# Designing a minibinder for an eL8/eL30/eS12/Gadd45 domain protein

The target was a ribosomal protein eL8/eL30/eS12/Gadd45 domain-containing protein from Heterotrichida.

Target sequence: MVDEPHKKKKSEEQPFRSPIADPFAESSLSKKIVKVTSKFSEGGLAKRGVKEVVKALKKKKRGIVILAGDITPIELVAHIPVICENNGNPYIYVKTKDYLGTASLSKRPTTVFMLSRPPKAHDLKDAYDELYEEISNINPYLQDK

Starting binder sequence: SRAMIRYLYRVTPKAPPEWQQKIGDVVDRFANGELSDDETIRRFQDLIQTADPLSALILRAHIQVIRAAQ

Predicted structure:
Amino acid sequence: MVDEPHKKKKSEEQPFRSPIADPFAESSLSKKIVKVTSKFSEGGLAKRGVKEVVKALKKKKRGIVILAGDITPIELVAHIPVICENNGNPYIYVKTKDYLGTASLSKRPTTVFMLSRPPKAHDLKDAYDELYEEISNINPYLQDK
Amino acid sequence: SRAMIRYLYRVTPKAPPEWQQKIGDVVDRFANGELSDDETIRRFQDLIQTADPLSALILRAHIQVIRAAQ
């Protein structure tokens, strides 16, 4: 904010949020998502970017999908929720690609991550299962549940 | 697919009220089997030409969902 027309008129600037960013993670869940995603990224169990995630989903890979809610053009990721719903993969939006990018070691903006289901004995399995259940419970579009 | 049709119906109400009807009419015909994928896409593209920015975003998302299912 640069000037003050002390009287007036300035509208608040809000970060863009896609009108289709639904379901959307509230603050505490968003922090958990970024924390868990970071561990998956370090562990080599995360896929990032539209191409990699769609490829995995079309192969019916199991996982949790996290999308950024500020992606433009919004149609870049519009089909991902539909594929997830067909496959039964939980998905959720977080506020921005910059925020989601903090889960990556490079900190680059990231439009989408997929957290691959770990093997049963993996030390990330409990965190995966907890997040999977949390997202599945709040996502009303995962049908037949 | 059912997930595609559910997506179209749940996202259409995010458009402004007058556009909800215009978009919804096309979605209804598509869901009823009256329009093919390509006919539906063309109708959405026609609607984009006069749509406000929010409605245009929703129409482009609808088009992508249909195209990705092809």

Every structure and binding outcome here came from computation rather than experiment.

Round 1. The binder received two mutations in helix 4, H to D at position 62 and Q to H at position 64. H62 had no steady target contact, while Q64 lay against the target's E75 and H79 and hydrogen-bonded to H79. The computed result was far weaker binding than for the starting design. No reliable bound arrangement emerged, and the two mutations could not be judged separately.

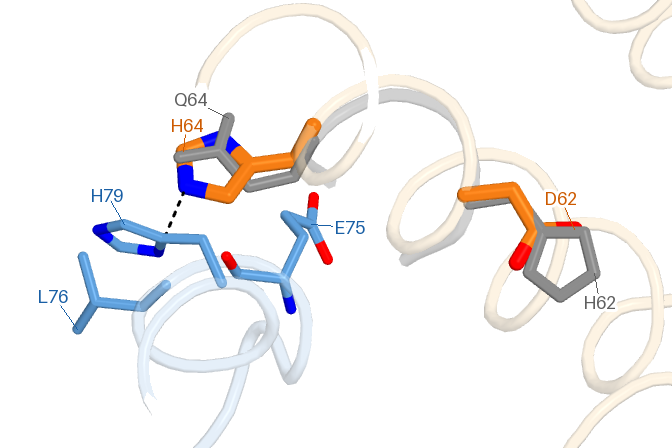
The mutations Q to H at position 64 and H to D at position 62 near target E75, L76 and H79, with old side chains gray, new ones orange and target residues blue. Throughout, dashed lines are the polar contacts of just the one model drawn; the text counts only contacts that most of the models share.

Round 2. The mutations were M to W at position 4, in helix 1, and L to I at position 57, in helix 4. M4 had grazed the target's V82, and L57 had rested on its I74. Predicted binding came out weaker than for the best design so far. W4 settled against V82 and I57 kept I74, but the binder's V11 lost the target's I20. That nonpolar contact may have outweighed the gain.

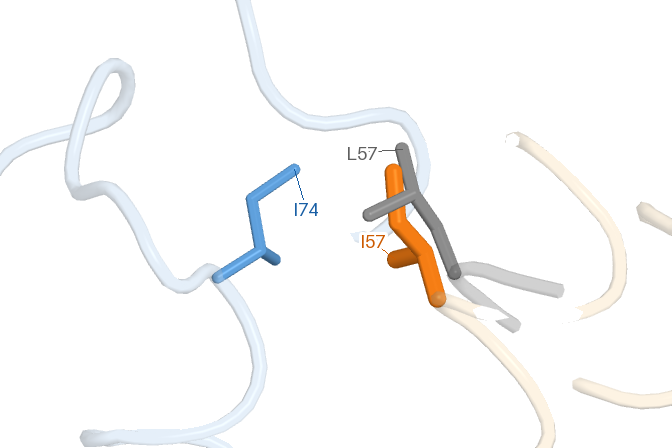
L to I at position 57, beside target I74.

Round 3. The mutation was V to L at position 11, in helix 1, where valine met the target's I20. The takeaway from the prediction was that binding deteriorated. Leucine still met I20, and the binder's Y7 and I58 gained the target's P81 and P19, respectively. These contacts did not explain the decline, but showed that touching more of the target need not help.

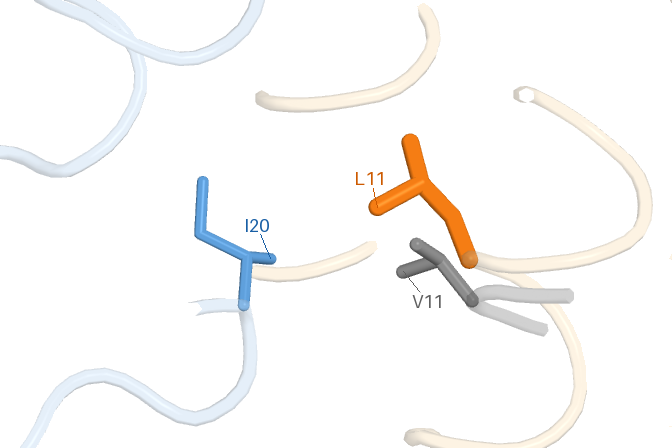
V to L at position 11, beside target I20.

Round 4. The mutation was Q to R at position 64, replacing the glutamine that contacted the target's E75 and H79. The predicted affinity trailed that of the best design so far by a wide margin. Arginine's positive charge might seem suited to E75, but this sequence gave no dependable complex in which to examine it.

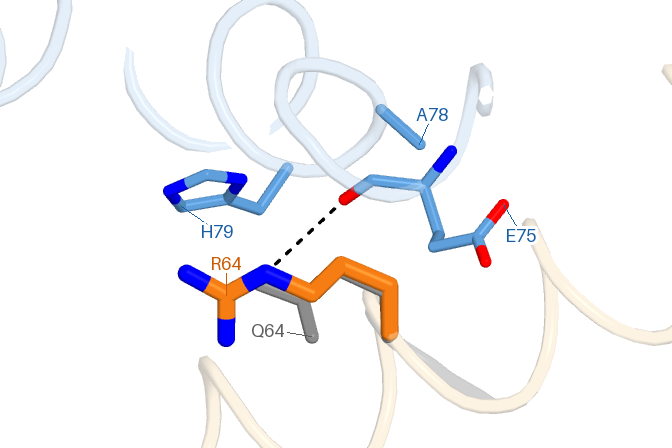
Q to R at position 64, near target E75, A78 and H79.

Round 5. The mutation was A to L at position 3, in helix 1, where alanine lightly brushed the target's V82, E85 and N86. With leucine, the complex was expected to be less stable. L3 leaned on N86, and the added contacts of round 3 reappeared. A large nonpolar side chain may have been a poor partner for this polar edge of the site.

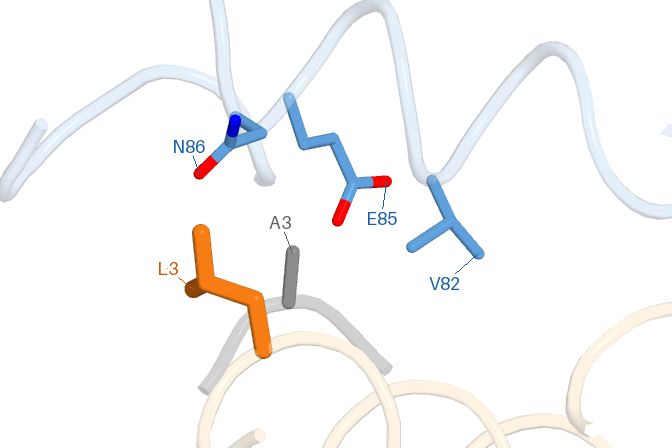
A to L at position 3, near target V82, E85 and N86.

Round 6. The mutation was Q to K at position 64, again replacing the hydrogen-bond partner of the target's H79. In the model, the binder appeared to hold the target far less tightly and could not be placed with confidence. A positive charge near the target's E75 was evidently not enough by itself.

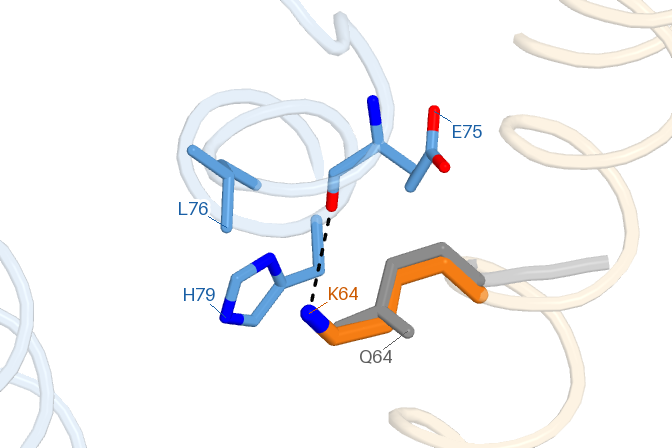
Q to K at position 64, near target E75, L76 and H79.

Round 7. The mutations were Y to H at position 7, in helix 1, and V to L at position 65, in helix 4. Both original residues touched the target's V82, and V65 also touched its A78. Much weaker binding was computed, with no trustworthy placement. A smaller, more polar ring or a longer aliphatic side chain could have disturbed this shared nonpolar patch.

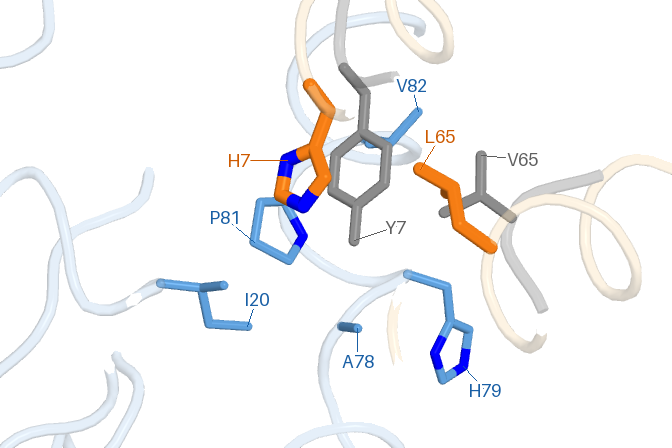
V to L at position 65 and Y to H at position 7, near target I20, A78, H79, P81 and V82.

Round 8. The mutation was R to W at position 6, in helix 1, where arginine only skimmed the target's E85. Modelled binding came out weaker than for the best design so far. Tryptophan found no steady partner, so its bulky ring apparently offered nothing here, though the contacts gave no clear cause for the decline.

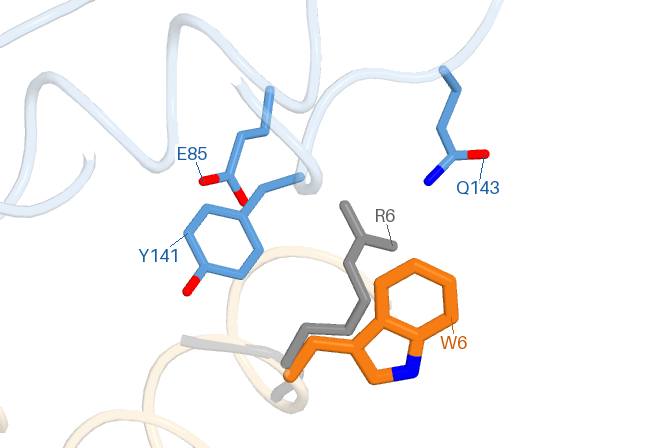
R to W at position 6, near target E85, Y141 and Q143.

Round 9. The mutation was S to R at position 1, the binder's N terminus, which had faint contact with the target's N86. The prediction here was that binding held about steady. Arginine made no lasting contact, suggesting that this end of the chain contributed little. The mutation was not kept.

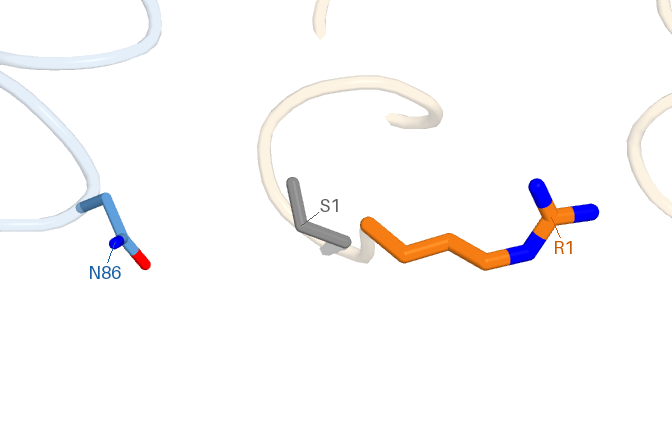
S to R at position 1, near target N86.

Round 10. The mutations were V to Y at position 11 and V to Q at position 65. V11 had met the target's I20, and V65 its A78 and V82. The expected affinity fell far short of that of the best design so far, and no convincing complex formed. Either the large ring or the polar amide could have spoiled a close nonpolar fit.

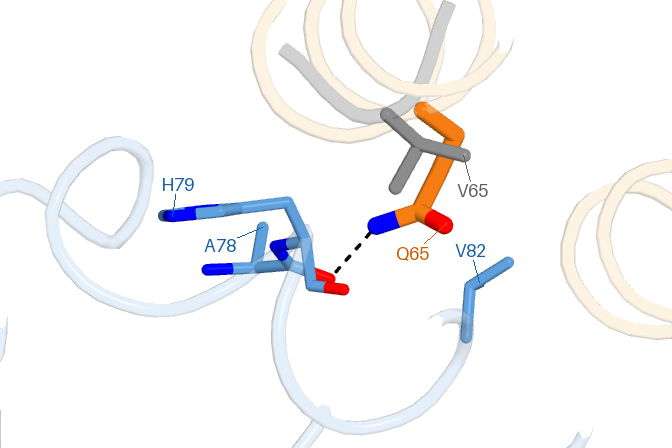
V to Q at position 65, near target A78, H79 and V82.

Round 11. The mutation was R to N at position 60, in helix 4, where arginine lay along the target's E75 and formed a salt bridge with it. The complex was predicted to be about as stable as before. Asparagine still touched E75, while the binder's R6 gained the target's D144 and its A61 gained I74. The salt bridge seemed dispensable, or these gains offset its loss. R60 was retained.

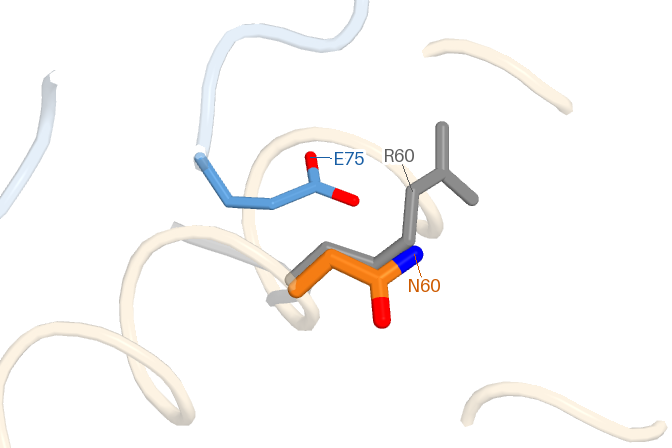
R to N at position 60, beside target E75.

Round 12. The mutation was V to A at position 65, shrinking the side chain that covered the target's A78 and V82. The modelled binder appeared to bind less tightly. Alanine hardly reached V82, and the binder's Q64 lost both its packing and its hydrogen bond with the target's H79. Valine probably filled space that steadied this part of helix 4, and new contacts from helix 1 did not compensate.

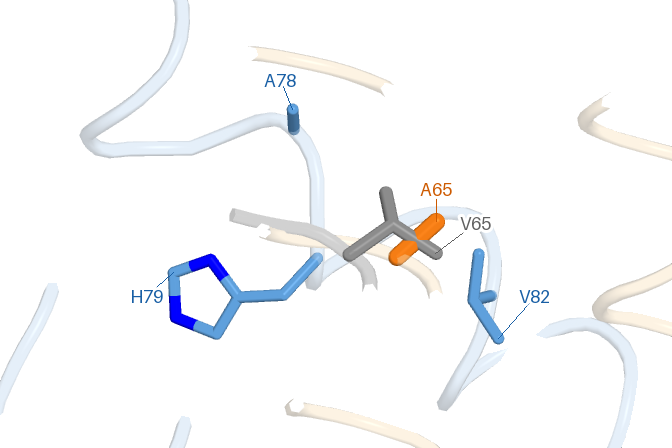
V to A at position 65, near target A78, H79 and V82.

Round 13. The mutation was R to M at position 6, removing arginine's marginal contact with the target's E85. Computed binding was essentially unaltered. Methionine had no steady partner, although the binder's I58 picked up the target's P19. Since both this mutation and tryptophan removed the charge, charge loss alone seemed unlikely to explain round 8. R6 stayed.

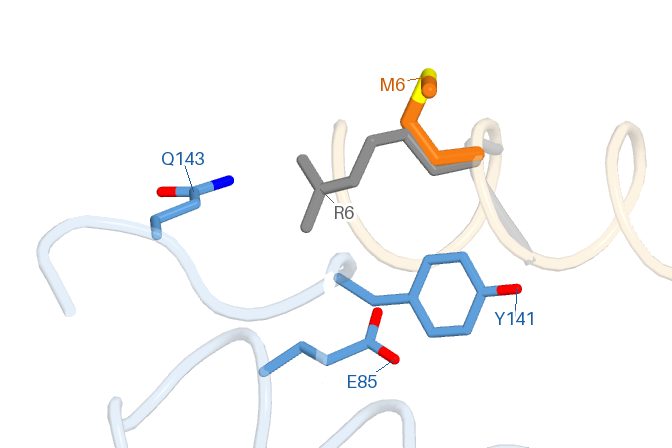
R to M at position 6, near target E85, Y141 and Q143.

Round 14. The mutations were V to L at position 11, facing the target's I20, and Q to R at position 64, facing its E75 and H79. Predicted binding came out far weaker than for the best design so far, still the starting sequence. The bound arrangement was again uncertain. Each mutation had been unfavorable alone, and neither rescued the other.

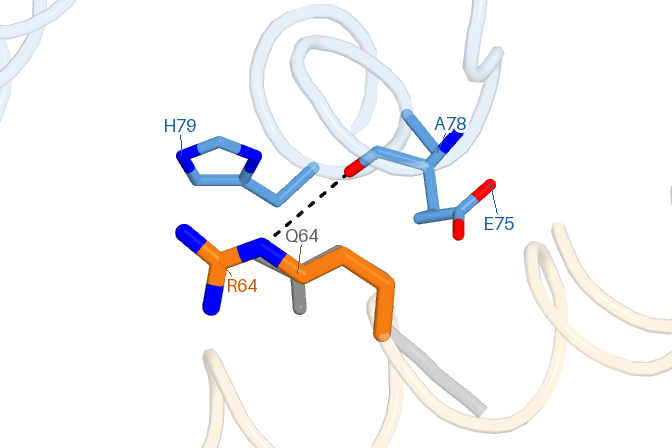
Q to R at position 64, near target E75, A78 and H79.

Round 15. The mutations were P to A at position 13 and Q to R at position 64. P13, in helix 1, had no steady target contact, while Q64 engaged the target's E75 and H79. By prediction, binding improved, and both mutations were carried forward. A13 stayed clear of the target, and R64 lay against E75 and H79. The binder's Y7 gained the target's P81 and a hydrogen bond to its A78 backbone, and the binder's K14 reached I20. Because R64 alone had fared badly, its effect depended on position 13. Replacing proline, which lacks a backbone NH, may have let helix 1 sit differently, but A13 was never tested alone.

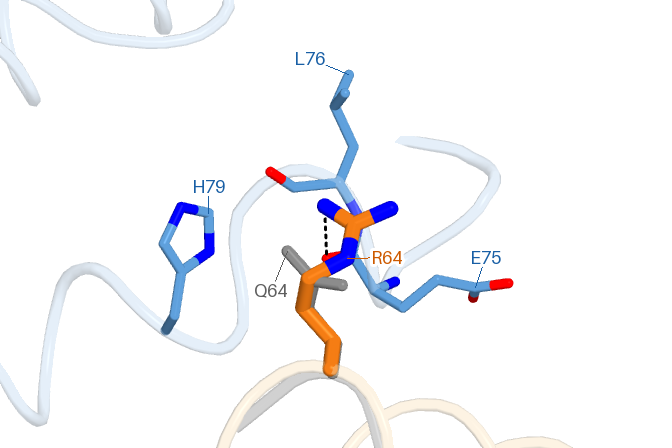
Q to R at position 64, near target E75, L76 and H79.

Round 16. The mutation was L to E at position 57, where leucine rested on the target's I74. The predicted affinity exceeded that of the best design so far, and E57 was kept. Glutamate touched both P73 and I74, and the binder's A61 gained I74 and E75. Meanwhile, binder R10 lost its hydrogen bond to target Y91, K14 lost I20, and L54 lost P19. Glutamate's methylene groups may have supplied packing while its charged tip stayed in water, letting helix 4 settle toward the target's P73 to E75 stretch.

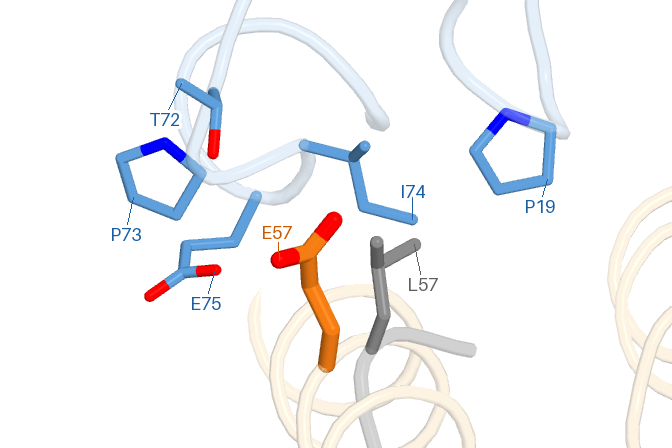
L to E at position 57, near target P19, T72, P73, I74 and E75.

Round 17. The mutations were R to Y at position 2 and R to Y at position 64. R2 had no steady target contact. In the best design so far, R64 lay against the target's E75 and H79 and hydrogen-bonded to H79 and the E75 backbone. The complex was expected to be far less stable. Y2 made no lasting contact, while Y64 touched E75, L76 and H79 without either hydrogen bond. The binder's E57 also lost the target's P73. These losses plausibly outweighed gains such as a salt bridge from binder K14 to target D22, though Y2 may have contributed.

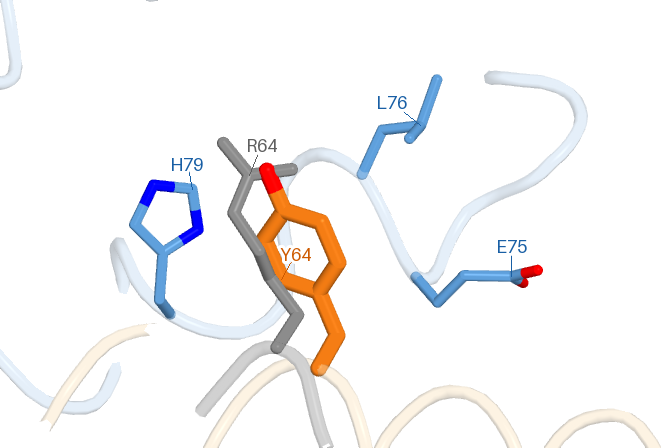
R to Y at position 64, near target E75, L76 and H79.

Round 18. The mutation was Y to I at position 7, where tyrosine covered the target's P81 and V82 and hydrogen-bonded to its A78 backbone. The binder was predicted to bind much less tightly, with no reliable placement. Isoleucine has neither the ring nor the hydroxyl, so nonpolar character alone was probably insufficient.

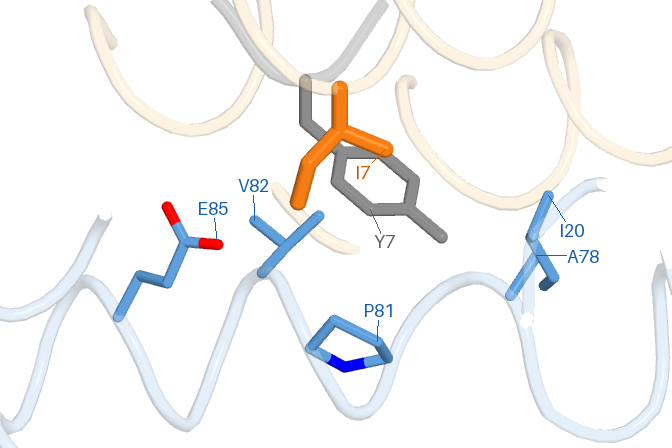
Y to I at position 7, near target I20, A78, P81, V82 and E85.

The best design overall came from round 16 and carried P to A at position 13, L to E at position 57 and Q to R at position 64. Its interface was modelled with confidence, and its predicted binding was far stronger than the starting design's.

Final binder sequence: SRAMIRYLYRVTAKAPPEWQQKIGDVVDRFANGELSDDETIRRFQDLIQTADPLSAEILRAHIRVIRAAQ

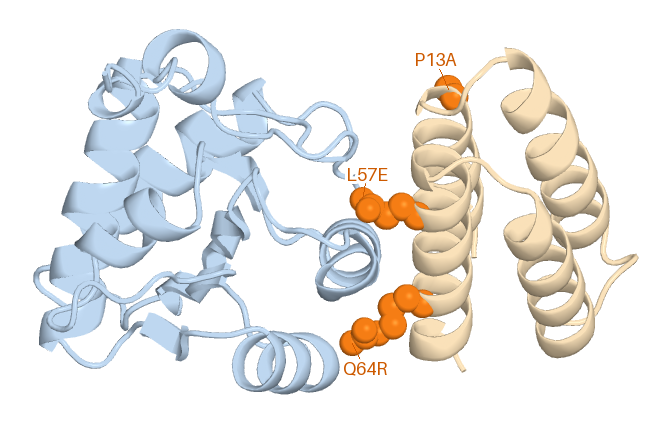
The whole final complex, with the target pale blue, the binder pale orange and the side chains that differ from the start as orange spheres.

The predictions favored a binder that met this target with helices 1 and 4. On helix 1, they favored tyrosine at position 7, with a ring for the target's P81 and V82 and a hydrogen bond to its A78 backbone. Small residues were preferred nearby: alanine at position 3 beside target E85, and valine at position 11 against I20. Binder R10 formed a salt bridge with E85 and touched Y141, and binder K14 met P19, though neither was varied.

On helix 4, the predictions favored glutamate at position 57 against the target's P73 and I74, and valine at position 65 over A78 and V82. Position 64 suited a flexible hydrogen-bonding side chain facing E75 and H79, with arginine favored only alongside alanine at position 13. The binder's untested A61 and A68 added close contacts, while position 60 tolerated losing its salt bridge.

The predictions argued against added bulk at binder positions 3 and 11, tryptophan at 6, isoleucine at 7, alanine at 65, and lysine or arginine at 64 while P13 remained. Rings at position 64 and larger side chains at 65 also looked unfavorable, although these were only tested in pairs.